# Design review: a minibinder against an Amycolatopsis DUF3558 protein

The target is a DUF3558 domain-containing protein from Amycolatopsis. The site combines a small hydrophobic patch on a helical stretch with neighbouring polar loops.

Target sequence: MNKLTATTLLVAVAASLAACSGETGGNPRPAEPAASTGATGSSAADQPGGPKIANPLDVSPYLGNPCELTPLPKLAAAGYTEPGEPKTEDDVAKVLAGPSCHWSGAEPGVGMTVQVQTGNRDSGIGGVAGLEKAKQSRQLGFLEQTEDIGGYPAYFAGQSDRRATGNCGLAVGIADDLTFTVTSLGYQGAQDSCENSVRVAGIVIDTLKGGA

Starting minibinder, 74 residues: NEVHDLPAANSLPEEALDLFKPEKLETEEAKKKAKDFLVSHGFNEIFATKLVNVTLKGYTIEKDEDGIQVLVKQ

This is the structural model for those sequences.
Amino acid sequence: MNKLTATTLLVAVAASLAACSGETGGNPRPAEPAASTGATGSSAADQPGGPKIANPLDVSPYLGNPCELTPLPKLAAAGYTEPGEPKTEDDVAKVLAGPSCHWSGAEPGVGMTVQVQTGNRDSGIGGVAGLEKAKQSRQLGFLEQTEDIGGYPAYFAGQSDRRATGNCGLAVGIADDLTFTVTSLGYQGAQDSCENSVRVAGIVIDTLKGGA
Amino acid sequence: NEVHDLPAANSLPEEALDLFKPEKLETEEAKKKAKDFLVSHGFNEIFATKLVNVTLKGYTIEKDEDGIQVLVKQ
């Protein structure tokens, strides 16, 4: 089982060494390897703040009935066949947090909530930038970037990370000062709860883009 | 009972749970002291004002079985 071929490829080196030595008669500059990026790397990596949202989405048509952000027929593949329950008129929805919709799943204890974070926007702490500041100030337990959803930045987030027990919160930046969240609760673990949150967030984005 | 998540999944300092009760916020001095406490801990002043306002509407901050802070109205 001997790797006798390990020694034979050394012969092909003869052709490649000619390319290395012939052209480098000047060392007019060090091979780029490190030089160029070292000079420029400090600016991008050190910039504070959250991502800018180039194409902000308009939530205003849905603030009176946030359940329309996810039309019920599109939720059947996720296992939700009953209408959602909107919360728009209580003092928390109107003053502190924002409008939301909750759906109960087929199994007891399984459900999800979509919430538009207009309260944070109105308080001057909205958007992904607000979440990043909350994490830096330890007001938010975790904030973990994941793949964009429909071209919008997305983050797993919460007071504590409960994904392993089937509880997955996902925040999506839809304007510089605005996020919405999808929170899946009572699932089996991180995979199924977070897959549901990501799927439903995609439906919300499609609706906001006019794809209802 | 009404139960709501805190907005943006914020977690408050433990002392705030006792300060933000309707019976503790009956005077303007008490309201100011509660707001100043949150601001001194890095919270936004408008958020702190809104939290006082919902507290006066009967909401308190409680912990669920997993220790997650939630707003509850009796």
């Amino acid at each position: 089982m001997n790797k006798l071929t390990a020694t034979t490829l050394l012969v092909a080196v003869a052709a490649s060494l000619a390319a290395c030595s012939g052209e480098t008669g000047g060392n007019p500059r060090p091979a780029e390897p490190a030089a160029s990026t070292g000079a420029t790397g400090s600016s991008a990596a050190d910039q504070p703040g959250g991502p800018k949202i180039a194409n902000p989405l308009d939530v205003s048509p849905y603030l009176g009935n946030p359940c329309e952000l996810t039309p019920l027929p599109k939720l059947a593949a996720a296992g939700y066949t009953e209408p959602g329950e909107p919360k728009t008129e209580d003092d928390v929805a109107k003053v502190l947090a924002g409008p939301s919709c909750h759906w109960s799943g087929a199994e007891p204890g399984v459900g999800m909530t979509v919430q538009v974070q207009t309260g944070n926007r109105d308080s001057g702490i909205g958007g992904v930038a607000g979440l990043e500041k909350a994490k830096q100030s330890r007001q938010l337990g975790f904030l973990e970037q994941t793949e964009d959803i429909g071209g919008y930045p997305a983050y797993f987030a919460g007071q504590s990370d409960r994904r392993a027990t089937g509880n997955c919160g996902l925040a999506v930046g839809i304007a510089d000062d605005l996020t919405f969240t999808v929170t899946s609760l009572g699932y089996q673990g991180a995979q199924d709860s977070c897959e549901n949150s990501v799927r439903v967030a995609g439906i919300v984005i499609d609706t906001l883009k006019g794809g209802a | 009972n009404e139960v709501h998540d805190l907005p943006a999944a914020n977690s408050l300092p433990e002392e705030a749970l006792d300060l933000f009760k309707p019976e503790k916020l009956e005077t303007e001095e008490a309201k100011k002291k509660a707001k100043d406490f949150l601001v001194s801990h890095g919270f936004n002043e408008i958020f702190a004002t809104k939290l006082v306002n919902v507290t006066l509407k009967g909401y308190t901050i409680e912990k669920d079985e997993d220790g997650i802070q939630v707003l509850v109205k009796q």

Every structure and outcome here reflects how a prediction model sees the interface, and none comes from an experiment.

At the start, the binder's third helix, two of its strands and the loop after its first strand surround the patch formed by target Val92, Val95, Leu96 and Ala97. Binder loops meet target Ser123, Ile125 and Gln139, while the third strand runs past target Gln159 and Arg162. Each trial mutates the best design so far, called the template, and is compared with it.

## Trial 1: H4W, V54L, K73Y

Binder His4, on the first strand, rests on target Val92, and Val54, in the third helix, covers target Val95 and Leu96. Binder Lys73, on the third strand, only grazes target Asp91.

The variant underperforms the template in silico. The tryptophan spreads over target Lys87, Asp90, Val92 and Ala93, the leucine trades target Val95 for Asp91 and Val92, and the tyrosine finds no lasting partner. The larger side chains may fit less comfortably, but their effects cannot be separated.

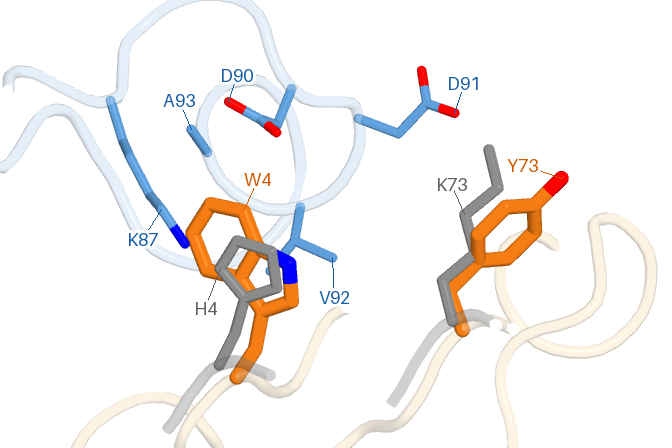
H4W and K73Y near target Lys87, Asp90, Asp91 and Val92, with old side chains gray, new ones orange and target residues blue. The close-ups each come from a single predicted structure, whose polar contacts are dashed; the text counts only contacts that most of the models share.

## Trial 2: P7A

Binder Pro7, in the loop after the first strand, lies against target Leu96 and Ala97.

Alanine underperforms by a wide margin in silico. It makes no stable contact, and binder Val54 and Leu71 also lose their contacts with target Leu96 and Val92, respectively. Proline probably both covers the patch and stiffens the loop, helping to seat the surrounding interface.

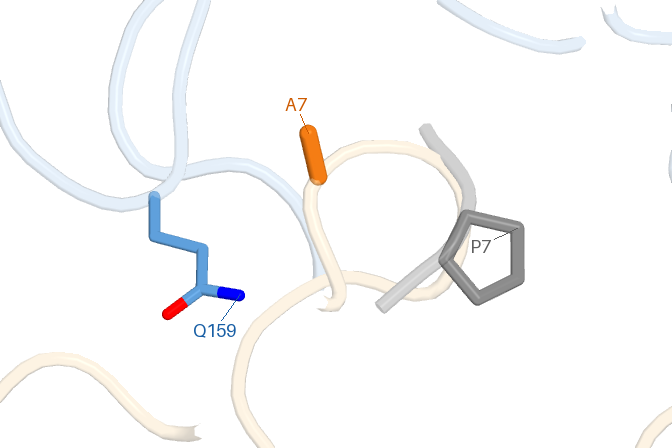
P7A with target Gln159, the old binder superimposed on the new pose.

## Trial 3: I68G

On the third strand, binder Ile68 leans on target Gln159 and Arg162.

In silico, the mutant underperforms heavily. Glycine scarcely reaches either partner. Glutamine and arginine have hydrocarbon stems that an isoleucine can cover, so the mutation likely removes useful packing, and it may also loosen the strand.

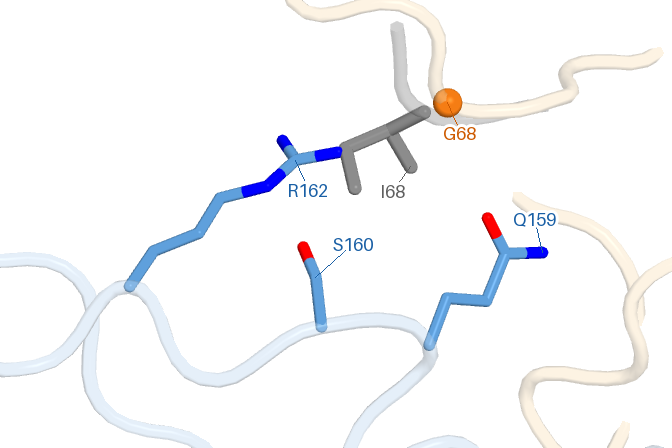
I68G beside target Gln159, Ser160 and Arg162.

## Trial 4: N53E

Binder Asn53 sits in the third helix and has no consistent contact with the target.

This mutation outperforms the template in silico and is carried forward. Glutamate lies against target Val95 and binder His4 gains contact with target Asp90, although binder Lys50 loses its hydrogen bond to the target's Val95 backbone. The longer side chain may help by reaching the patch, and glutamate also suits a helix better than asparagine does.

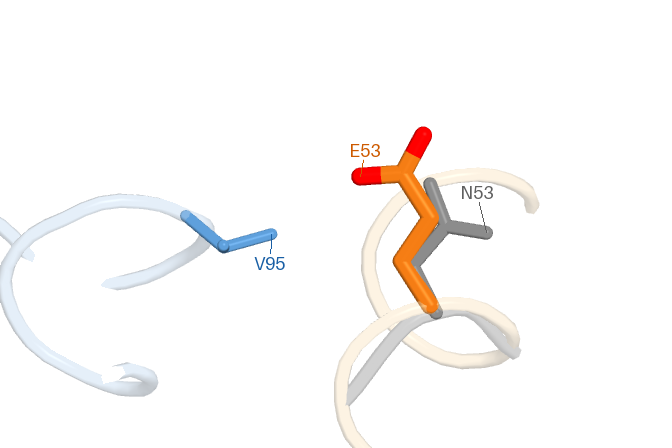
N53E next to target Val95.

## Trial 5: A9P, N44I, I68S

Binder Ala9, in a loop, skims target Leu131, Ala134, Gln139 and Leu140. Binder Asn44, just before the third helix, hydrogen-bonds to the target's Ser123 backbone and touches its Ile125. Binder Ile68 covers target Gln159 and Arg162.

Together the mutations underperform in silico. The pose shifts, with the proline against target Leu131, Leu140 and Gly158 and the new isoleucine against target Ser123 and Ile125. The serine makes little contact, and binder Asp66 loses its salt bridge to target Arg162. Lost packing at position 68 is a plausible cause, given trial 3, but is not isolated here.

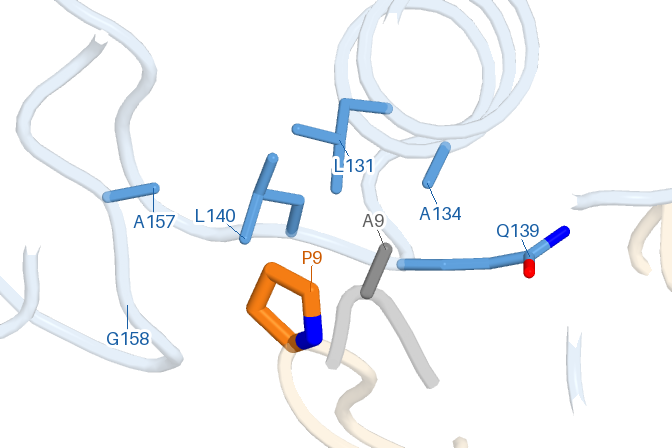
A9P among target Leu131, Ala134, Gln139, Leu140 and Gly158.

## Trial 6: A9H, F47Y, Q69R

Binder Ala9 has only glancing contacts around target Leu131, while Phe47, in the binder's third helix, touches target Leu96. On the third strand, binder Gln69 hydrogen-bonds through its backbone to target Gln159.

The template stays, as this combination underperforms in silico. Histidine meets target Ile125, Leu131 and Ala134, tyrosine meets target Leu96 and Ile125, and arginine keeps the backbone bond while settling against target Gln159. These added contacts do not explain the decline.

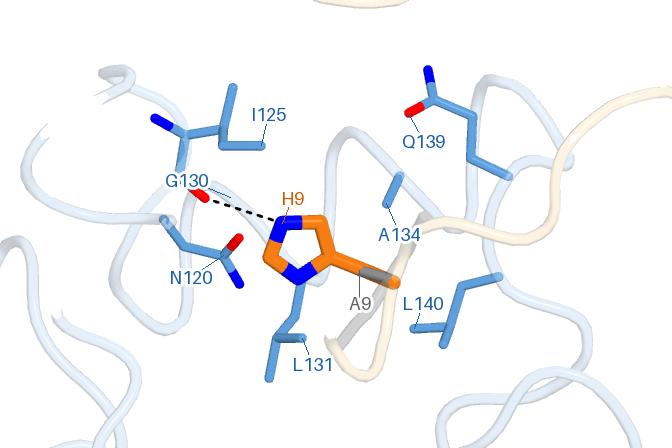
A9H with target Ile125, Leu131, Ala134 and Gln139.

## Trial 7: A8R, I68M, L71P

Binder loop residue Ala8 nestles against target Gln117, and its backbone bonds to both that residue and target Asn120. On the third strand, binder Ile68 contacts target Gln159 and Arg162, and binder Leu71 contacts target Val92.

The variant underperforms severely in silico. Methionine and proline keep the old partners, but the pose shifts and both backbone bonds at position 8 disappear. Arginine may be too large for that close approach, and proline may disrupt the strand because it lacks a backbone NH.

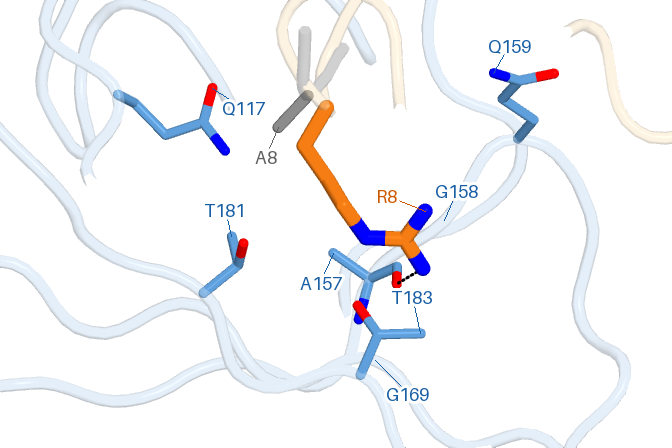
A8R near target Gln117, Gln159 and Thr181.

## Trial 8: Q69G

Binder Gln69 engages target Gln159 through a backbone hydrogen bond.

Glycine greatly underperforms in silico, and the binder can no longer be placed reliably. Since glycine could in principle make the same bond, the side chain's likely role is to keep the strand in shape.

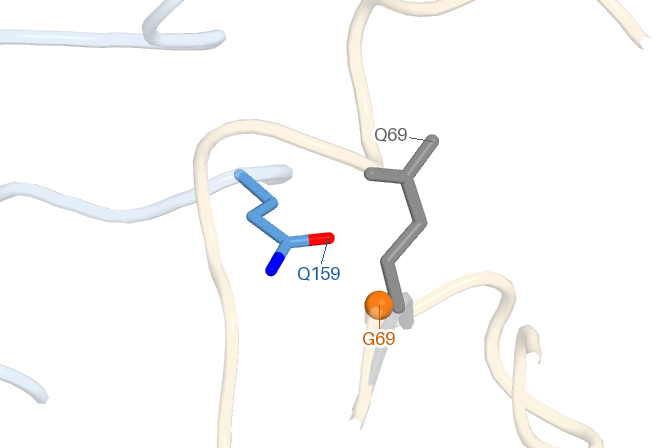
Q69G and target Gln159, with the variant overlaid on the template's pose.

## Trial 9: K50H

From the third helix, binder Lys50 lies along target Val95 and hydrogen-bonds to target Ser123.

With histidine here, the design underperforms sharply in silico. The new residue still touches target Val95 and bonds to its backbone, but the link to target Ser123 is gone. Histidine probably lacks the reach to span both parts of the site, and it is also mostly uncharged.

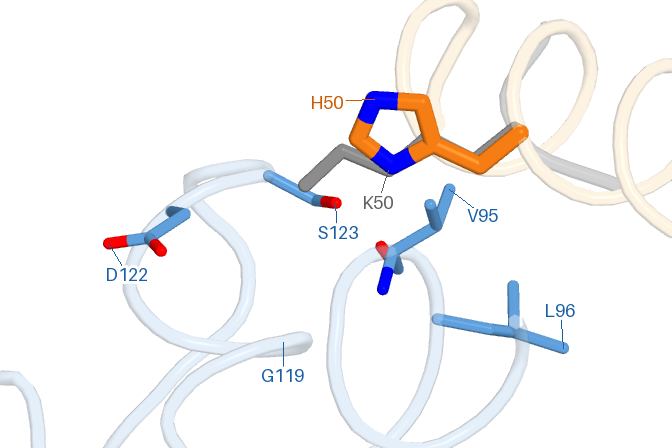
K50H with target Val95, Gly119, Asp122 and Ser123.

## Trial 10: K50S

Serine now replaces the same binder lysine, which spans target Val95 and Ser123.

This mutant also underperforms by a large margin in silico. Like histidine, serine contacts target Val95 and its backbone while missing target Ser123. The same loss with two quite different residues suggests that lysine's length, and perhaps its charge, is what matters.

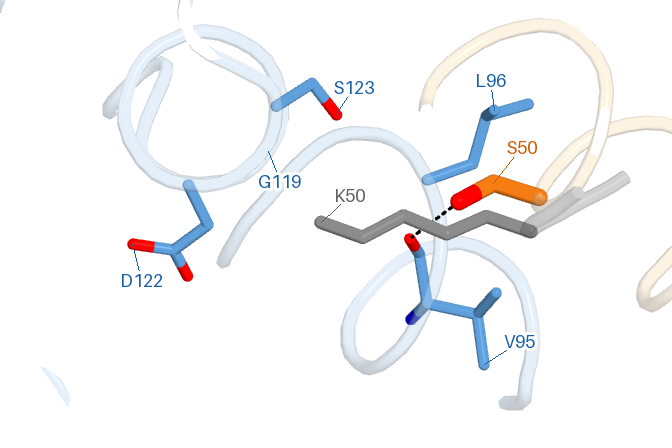
K50S with target Val95, Gly119, Asp122 and Ser123.

## Trial 11: E53W

Binder Glu53, introduced in trial 4, rests on target Val95.

Tryptophan roughly matches the template in silico, so glutamate stays. The ring reaches target Asp91 as well as Val95, but the pose moves and binder Val54 loses contact with that valine. Gains and losses may cancel, and a negative charge seems unnecessary at this position.

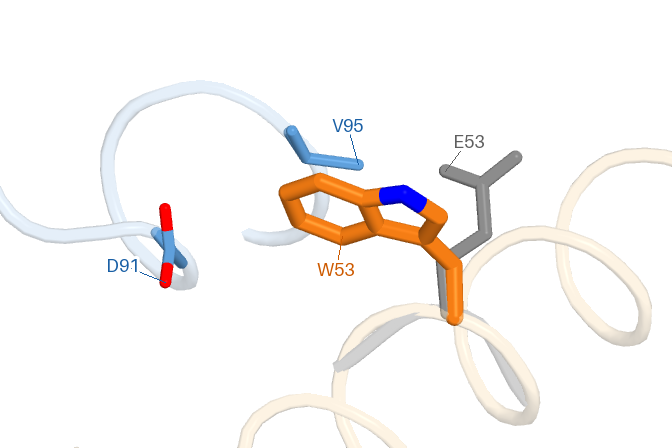
E53W by target Asp91 and Val95, the old binder superimposed on the new pose.

## Trial 12: N44L

Binder Asn44 hydrogen-bonds to the backbone of target Ser123 and sits against target Ile125.

In silico, leucine underperforms markedly. It keeps the contact with target Ile125 but loses the hydrogen bond, and binder Ser11 no longer packs against target Gln139. A bulky hydrophobic group may suit this largely polar edge poorly, which would also fit N44I in trial 5.

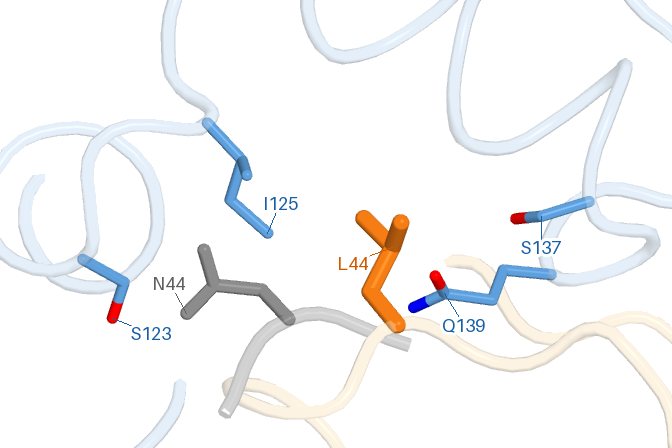
N44L near target Ser123, Ile125, Ser137 and Gln139.

## Trial 13: N44A, L51R, V70F

Binder Asn44 again starts against target Ser123 and Ile125. Binder Leu51, in the third helix, just brushes target Leu96, and binder Val70, on the third strand, has no regular target partner.

The trio outperforms in silico and becomes the template. Arginine lies against target Leu96, presumably through its long stem, and binder Phe47 gains target Ser123. The alanine hardly touches the target, the new phenylalanine makes no lasting contact, and binder Gly42 loses a backbone bond to target Gln139. No single mutation can take the credit, but the asparagine's hydrogen bond is evidently dispensable in this setting.

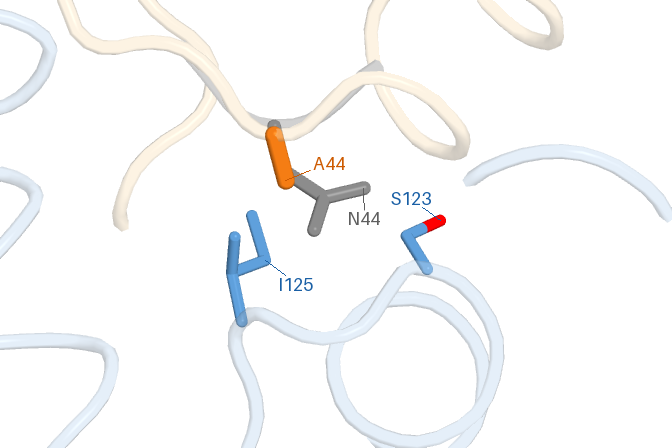
N44A by target Ser123 and Ile125, the old binder superimposed on the new pose.

## Trial 14: F43T, D66W, I68W

Binder Phe43, in a loop, touches target Gln139. Binder Asp66, in the loop before the third strand, forms a salt bridge with target Arg162, and binder Ile68 lies on that arginine and target Gln159.

These mutations underperform drastically in silico, leaving no trustworthy pose from which to read contacts. Two tryptophans may crowd the area around target Arg162, although losing the aspartate's charge or the phenylalanine ring could also contribute.

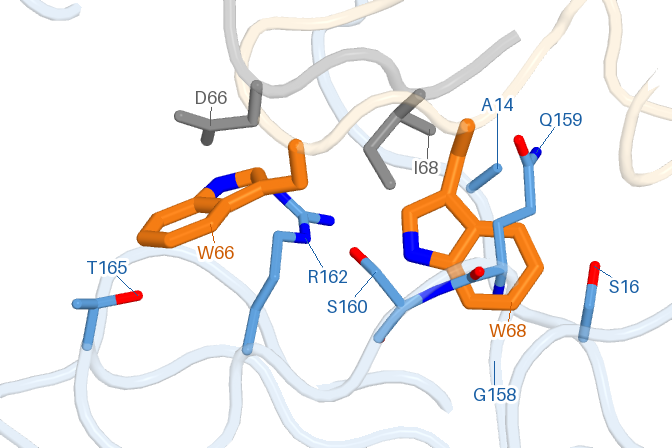
I68W and D66W near target Gln159, Ser160 and Arg162, with the variant overlaid on the template's pose.

## Trial 15: I68T

Binder Ile68, against target Gln159 and Arg162, gives way to a smaller, polar residue with similar branching.

Threonine underperforms in silico. It forms a hydrogen bond to target Arg162 but gives up the packing on both partners. Nonpolar coverage appears to be worth more here than an added polar bond.

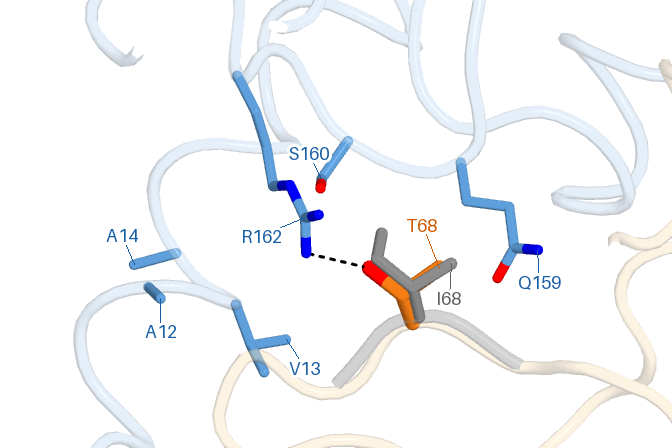
I68T beside target Gln159, Ser160 and Arg162.

## Trial 16: S11T, F43Y, A44E

All three mutations fall in binder loops. Ser11 touches target Gln139 and hydrogen-bonds to its backbone and to target Gln159. Binder Phe43 also touches target Gln139, while binder Ala44 grazes target Ser123 and Ile125.

In silico the variant outperforms the template, and all three mutations are kept. Glutamate meets target Gly124 and forms a salt bridge with target Lys133. Threonine and tyrosine preserve the contacts with target Gln139, though the serine's bond to target Gln159 is lost. Binder Lys50 gains target Asp122 and regains the Val95 backbone, while binder Ala8 loses its bond to target Gln117. The salt bridge is an appealing explanation, but A44E is not tested alone.

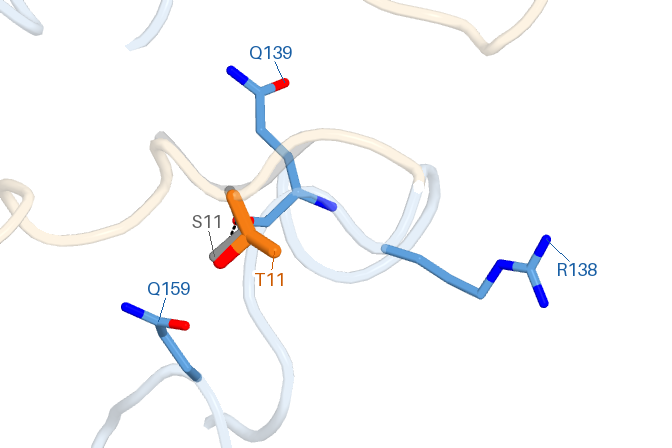
S11T with target Arg138, Gln139 and Gln159.

## Trial 17: H4I, A8F, Q69F

Binder His4 rests on target Asp90 and Val92. The backbones of binder Ala8 and Gln69 bond to target Asn120 and Gln159, respectively.

The result underperforms steeply in silico, with no dependable placement of the binder. A large residue at position 8 may push the loop away, as suspected in trial 7, but the other two mutations could equally be responsible.

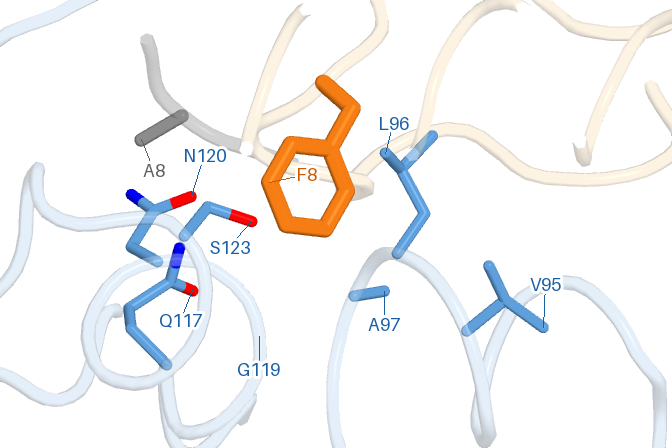
A8F near target Leu96, Gln117 and Asn120, with the variant overlaid on the template's pose.

## The final design

The best design comes from trial 16 and carries S11T, F43Y, N44E, L51R, N53E and V70F relative to the start. It far outperforms the starting design in silico, and its interface is predicted with confidence.

Final sequence: NEVHDLPAANTLPEEALDLFKPEKLETEEAKKKAKDFLVSHGYEEIFATKRVEVTLKGYTIEKDEDGIQFLVKQ

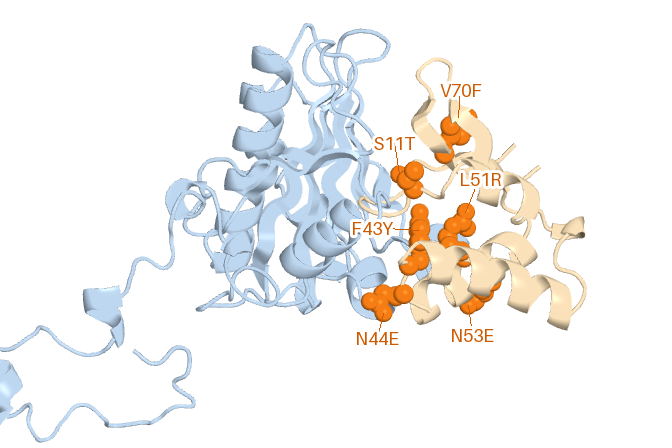
The final complex, with the target pale blue, the binder pale orange and side chains that differ from the start as orange spheres.

## What this target wants from a binder

The predictions favor covering the hydrophobic patch while reaching into the polar loops. Single mutations give the clearest support to a rigid proline at binder position 7, a long lysine at 50, a branched nonpolar isoleucine at 68 and a residue that maintains the strand at 69. At binder position 53, glutamate and tryptophan both reach target Val95 and fare similarly.

Evidence from combined mutations is less direct. It favors binder Glu44 opposite target Lys133, binder Arg51 on target Leu96, and a small residue at binder position 8. Throughout the improvements, a small hydroxyl residue at binder position 11 and an aromatic ring at 43 are retained, and both meet target Gln139 in the final design.

The predictions disfavor glycine at binder positions 68 and 69, shorter residues at 50 and bulky hydrophobes at 44. More tentatively, they disfavor proline in the third strand and paired tryptophans beside target Arg162. Extra contacts from larger side chains do not by themselves signal stronger predicted binding.